# Side-chain requirements of a minibinder against a PPOX class F420-dependent enzyme

The target is a PPOX class F420-dependent enzyme, or one domain of it, with the sequence: METRAGLDRINELGQRDHFLAVAITQRRSGEPAASVVNAGVLDHPVTGEPVVAFVARGRTAKLTHLRRTPAATLVFRADWEWIGVSGSVELAGPDDPLEGIDAERLRVLLRDIYHAAGGVHPDLEAYDREMVADRRTAVLITPERFTSNPSGGDHQEDE

The starting design is a 73-residue minibinder: GVRMIFDEDDYIEVPVSPNDTLQDLIEKLEKLLKEPGLTPDQKAIIAAQIFWARDMKEKGKPLSDLPGLDDDQ

The site is a face formed by the target's β-strands. Its nonpolar middle includes Val22, Ile24, Val36, Val75 and Trp82, with Pro32, Arg77, Trp80 and Arg145 around it. The binder lays its second helix across this face, pairs its first strand with the backbone of target Ser148, and extends a C-terminal loop toward target Trp80.

All structures and binding effects described here are computed predictions, not laboratory measurements. Each design is built from, and compared with, the best one so far, called the template.

## The second helix and the adjoining loop

The first design carries Gln49→Val, at a position in the second helix that only grazes target Trp82. The replacement is predicted to impair binding. Valine finds no lasting contact, and binder Pro67 leaves target Arg77, although binder Ala48 gains target Val22 and Ile24. A short, β-branched residue may suit this helical position poorly.

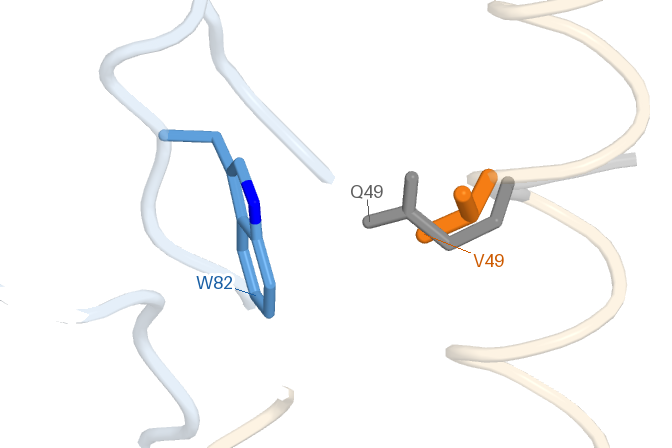
Gln49→Val beside target Trp82, with the old side chain in gray, the new one in orange and the target in blue. The close-ups each come from a single predicted structure, whose polar contacts are dashed; some don't hold up in repeat predictions, and the text doesn't count them.

Trp52→Phe/Leu69→Ala changes a helix residue resting on target Val22, Val75, Arg77 and Trp82, and a loop residue with no stable contact. The pair is predicted to improve binding and becomes the template. Phe52 keeps all those partners except Trp82, which now meets binder Gln49, and binder Asp55 forms a salt bridge with target Arg77. The smaller ring may let the helix settle more comfortably, though the two replacements cannot be judged separately.

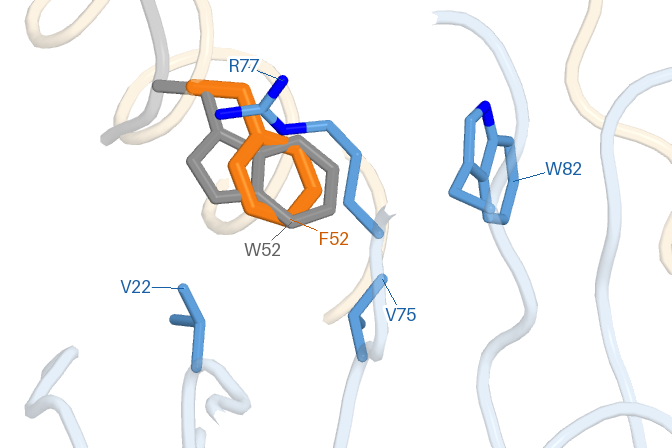
Trp52→Phe among target Val22, Val75, Arg77 and Trp82.

In Phe51→Leu/Asp65→Tyr, the outgoing phenylalanine lies on target Val22 and Val36, while the aspartate brushes target Trp80. Binding is predicted to weaken greatly. Leu51 touches target Val22 and Ala34 but misses Val36, and Tyr65 remains peripheral. Leucine may be too small to span this nonpolar patch, although the tyrosine could share the blame.

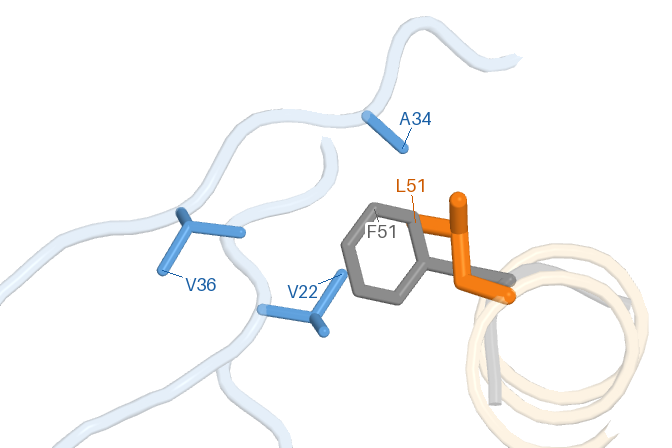
Phe51→Leu against target Val22, Ala34 and Val36.

Leu66→Phe alters a loop residue that has no steady partner on the target. It is predicted to be advantageous and is carried forward. The ring itself only skims target Arg77, but that arginine gains a backbone hydrogen bond with binder Asp65 and packing with binder Pro67, while losing its salt bridge to binder Asp55. The benefit therefore seems indirect, arising from a better-placed loop.

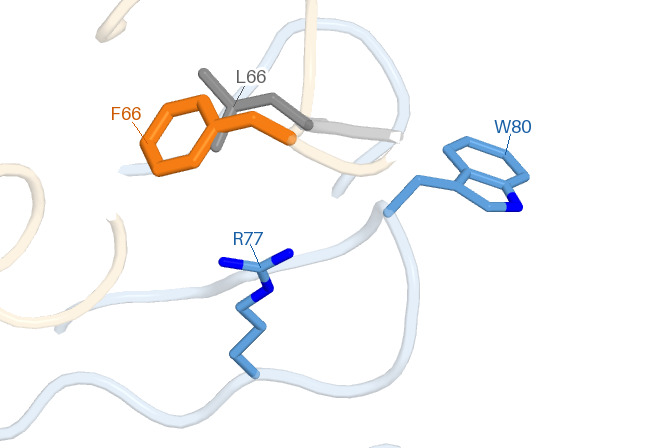
Leu66→Phe near target Arg77 and Trp80.

Leu33→Asn/Phe52→Ile replaces a first-helix leucine that sits on target Pro32 and the ring that covers target Val22, Val75 and Arg77. This design is predicted to weaken binding. Asn33 scarcely reaches the proline, Ile52 loses Val75, and the bond from binder Asp65 to target Arg77 disappears. Both replacements give up nonpolar packing, so either could be responsible.

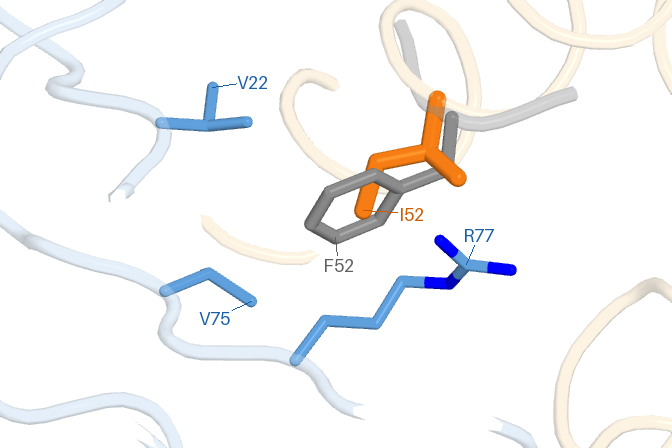
Phe52→Ile with target Val22, Val75 and Arg77.

## The paired strand and the nonpolar face

Binder Phe6 rests on target Thr147, and binder Gln49 on target Trp82. Changing them together, as Phe6→Tyr/Gln49→Glu, is predicted to be severely damaging. Tyr6 moves onto Trp82 and takes over the backbone bond to target Ser148 from binder Ile5, while binder Arg3 and Met4 lose their packing. This suggests that the strand slips out of register. Glu49, now charged and hardly touching Trp82, may also contribute.

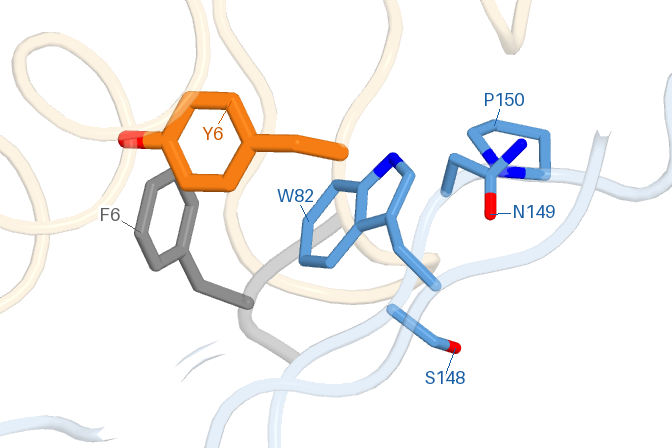
Phe6→Tyr with target Trp82, Ser148, Asn149 and Pro150, the old binder overlaid on the new pose.

Asp7→Gly/Phe51→Trp involves a strand residue without stable target contacts and the ring that now spans target Val22, Ala34 and Val36. The combination is predicted to strengthen binding, and it becomes the template. Trp51 keeps the same partners, Gly7 makes no steady contact, and binder Ser64 gains a backbone hydrogen bond to target Trp80. The broader indole plausibly covers the patch more fully, in keeping with the leucine result, but an effect of the glycine cannot be excluded.

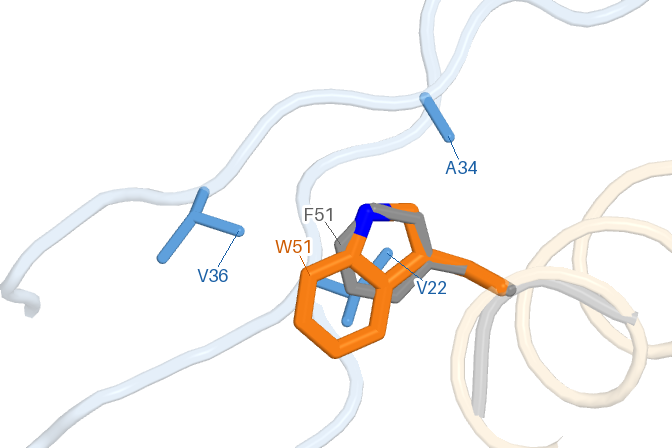
Phe51→Trp over target Val22, Ala34 and Val36.

With Met4→Lys/Asp70→Thr, the design exchanges a methionine lying against target Trp82 and a loop aspartate with no regular partner. The change is predicted to impair binding sharply. The pose shifts, Lys4 merely grazes target Pro150, and binder Ile5 loses its pairing with target Ser148. Thr70 stays unengaged. A charged lysine is probably a poor substitute for the nonpolar contact that helps hold the strand in place.

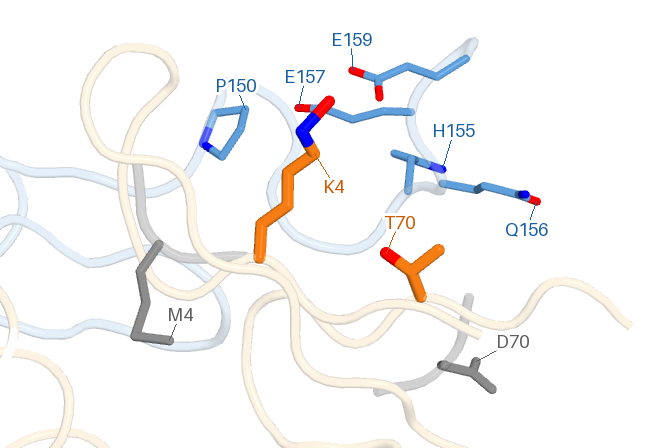
Met4→Lys/Asp70→Thr with target Pro150, His155, Gln156, Glu157 and Glu159, the old binder overlaid on the new pose.

Ala69→His falls at another loop position lacking a persistent contact. It is predicted to be damaging. Histidine gains no partner, and the backbone hydrogen bonds linking binder Ser64 and Asp65 to target Trp80, and Asp65 to target Arg77, are lost. The larger side chain may change the loop's shape.

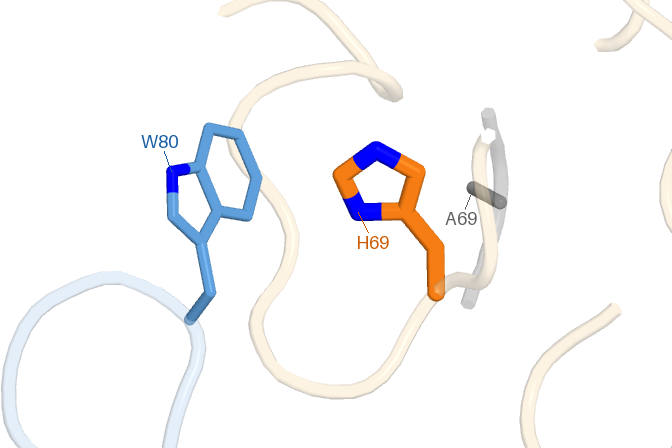
Ala69→His shown with target Trp80.

Phe6→Gln/Gln49→Glu returns to the residues that lie on target Thr147 and Trp82, respectively. Binding is predicted to weaken greatly. Although Glu49 hydrogen-bonds to Trp82, the binder shifts, Gln6 makes only glancing contacts, and binder Ile5 unpairs from target Ser148. The strand may depend on phenylalanine for its placement, but both designs that alter position 6 also contain Glu49, so the cause is not isolated.

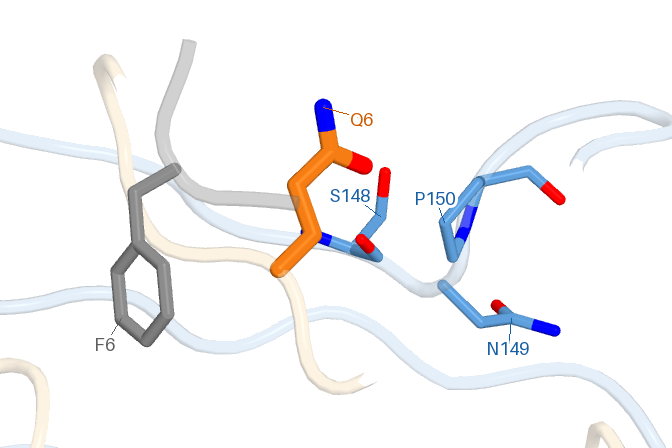
Phe6→Gln with target Ser148, Asn149 and Pro150, the old binder overlaid on the new pose.

## The start of the second helix and the rim of the site

Asp41→Arg/Ala69→Lys reverses the charge of a residue salt-bridged to target Arg145 and lengthens the noncontacting loop alanine. The pair is predicted to be highly damaging. Arg41 hydrogen-bonds to target Thr147 and the backbone of target Phe146, but sits close to the like charge of Arg145. Repulsion is a likely cost. Lys69 finds no partner, and the loop loses the same bonds as with histidine, though binder Gly68 gains one to target Trp80.

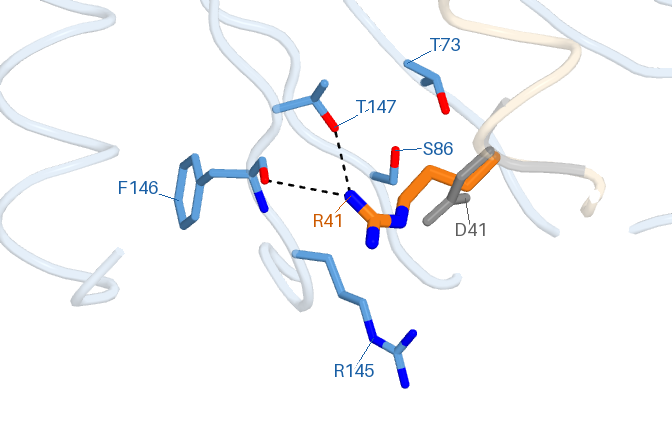
Asp41→Arg among target Thr73, Ser86, Arg145, Phe146 and Thr147.

In Lys43→Val/Ser64→His, the original lysine skims target Gly30 and Pro32, and the serine has a backbone hydrogen bond to target Trp80. These replacements are predicted to impair binding severely. Val43 settles on Pro32 as binder Leu33 leaves it, His64 makes no lasting contact, and binder Asp65 loses its bonds to target Arg77 and Trp80. The design appears to trade one proline contact for another while loosening the loop.

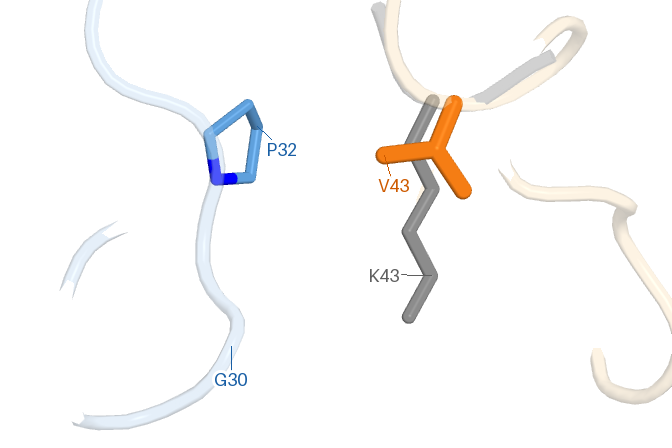
Lys43→Val beside target Gly30 and Pro32.

Ile45→Leu substitutes an isomer for a helix residue packed against target Trp82 and Thr147. It is predicted to weaken binding by a large margin. Leucine retains both partners, yet binder Ser64 and Asp65 lose their bonds to target Trp80. The local contacts do not explain so large an effect, though the position of the side-chain branch may matter.

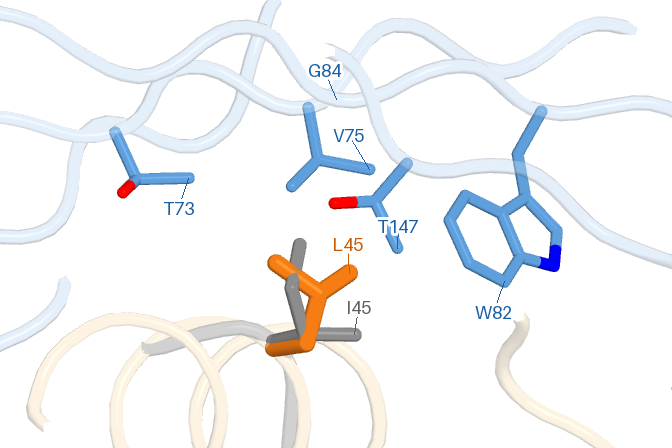
Ile45→Leu with target Thr73, Val75, Trp82, Gly84 and Thr147.

Ile5→Val shortens the strand residue that pairs with target Ser148 and leans on target Pro150. The replacement is predicted to be tolerated, with no clear gain, so the template stays. Valine preserves both interactions, presumably because it also favors strands and the hydrogen bond needs only the backbone.

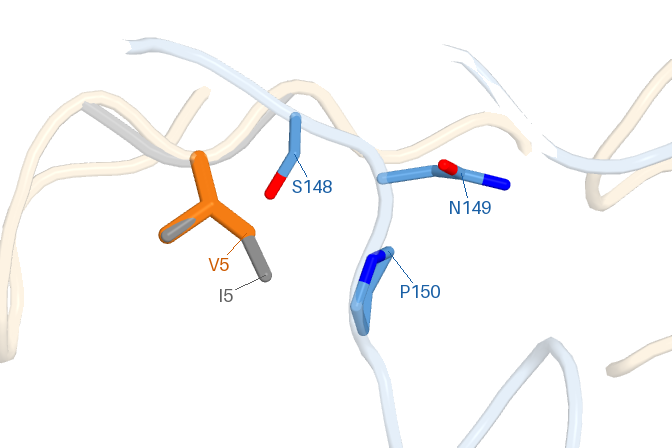
Ile5→Val alongside target Ser148, Asn149 and Pro150.

## The middle of the helical face

Ile45→Val/Asp65→Asn changes the residue on target Trp82 and Thr147 together with the loop residue bonded to target Arg77 and Trp80. Predicted binding is essentially unchanged, and the template is retained. All these contacts survive, and Asn65 adds packing on Trp80. Valine shares the β-branch that leucine lacks, which suggests a shape preference at position 45, unless the asparagine is masking a loss.

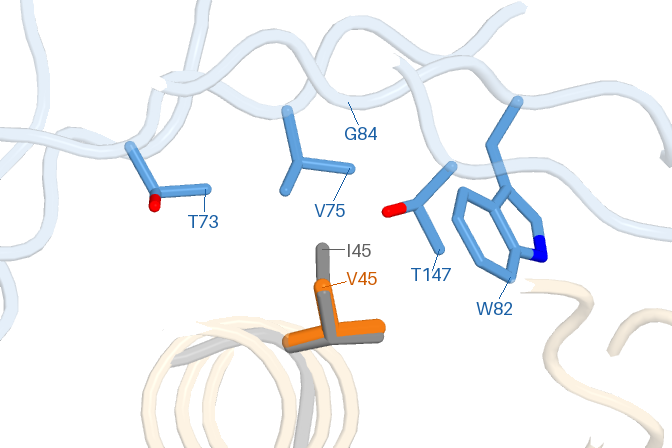
Ile45→Val with target Thr73, Val75, Trp82, Gly84 and Thr147.

Ala47→Leu/Met56→Arg replaces an alanine on target Pro32 and a methionine at the fringe of target Arg77. The design is predicted to impair binding. Leu47 reaches target Ile24, Pro32, Ala33 and Ala34, and Arg56 meets target Trp80. However, the pose shifts, separating binder Leu33 from Pro32 and binder Ala48 from Ile24. The added bulk may push the helix out of its seat.

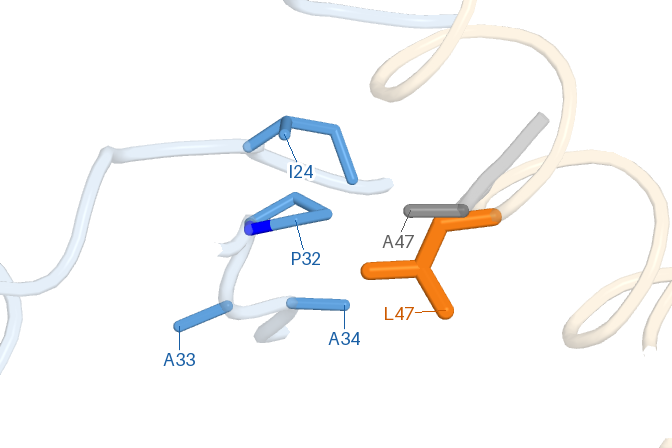
Ala47→Leu against target Ile24, Pro32, Ala33 and Ala34.

Ala48→Pro/Gln49→Tyr alters adjacent residues, the alanine lying on target Ile24 and Val75 and the glutamine on target Trp82. The pair is predicted to be severely damaging. No reliable bound arrangement emerges, so new contacts cannot be assigned. Proline lacks the amide hydrogen needed within a helix and is a plausible cause, although the tyrosine may add crowding.

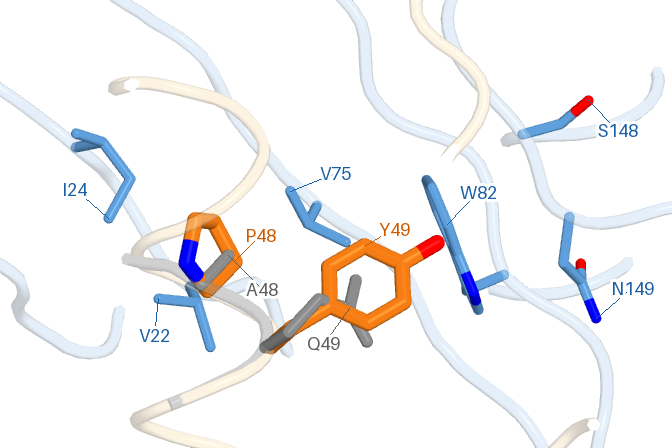
Ala48→Pro/Gln49→Tyr overlaid on the template's pose, with target Val22, Ile24, Val75, Trp82, Ser148 and Asn149.

## The interface as a whole

The best design carries Asp7→Gly/Phe51→Trp/Trp52→Phe/Leu66→Phe/Leu69→Ala. Together these replacements are predicted to improve binding greatly over the start, and the interface is modelled with confidence.

Its sequence is: GVRMIFGEDDYIEVPVSPNDTLQDLIEKLEKLLKEPGLTPDQKAIIAAQIWFARDMKEKGKPLSDFPGADDDQ

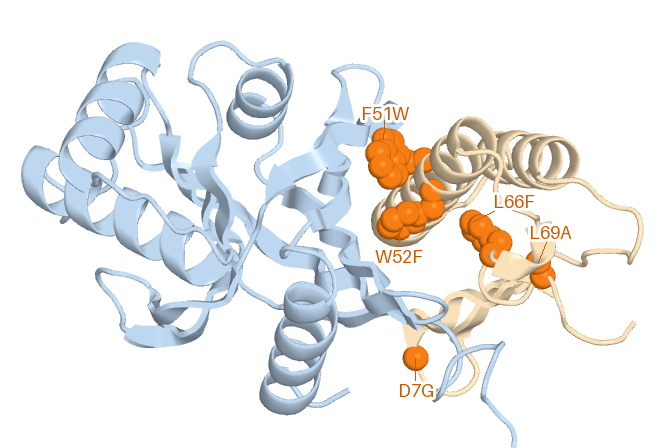
The final complex, with the target in pale blue, the binder in pale orange and the side chains that differ from the start as orange spheres.

The predictions favor a helix that matches side-chain size to the target's nonpolar face. They prefer aromatic residues at binder positions 51 and 52, with tryptophan over target Val22, Ala34 and Val36 and phenylalanine over target Val22, Val75 and Arg77. They also favor small residues at binder positions 47 and 48, a β-branched one at 45, glutamine at 49, leucine at 33, and an acid at 41 opposite target Arg145. Many of these preferences come from paired replacements and remain inferences.

On either side of the helix, the favored designs preserve backbone hydrogen bonds. In the binder's strand, isoleucine or valine at position 5 pairs with target Ser148, flanked by nonpolar Met4 and Phe6. In its loop, positions 64 and 65 hold the region of target Arg77 and Trp80, apparently helped by binder Phe66 and Ala69. The predictions argue against polar replacements at binder positions 4 and 6, positive charge beside target Arg145, proline or extra bulk where the helix lies close to the target, and changes that unseat the loop, even at residues that never steadily touch the target.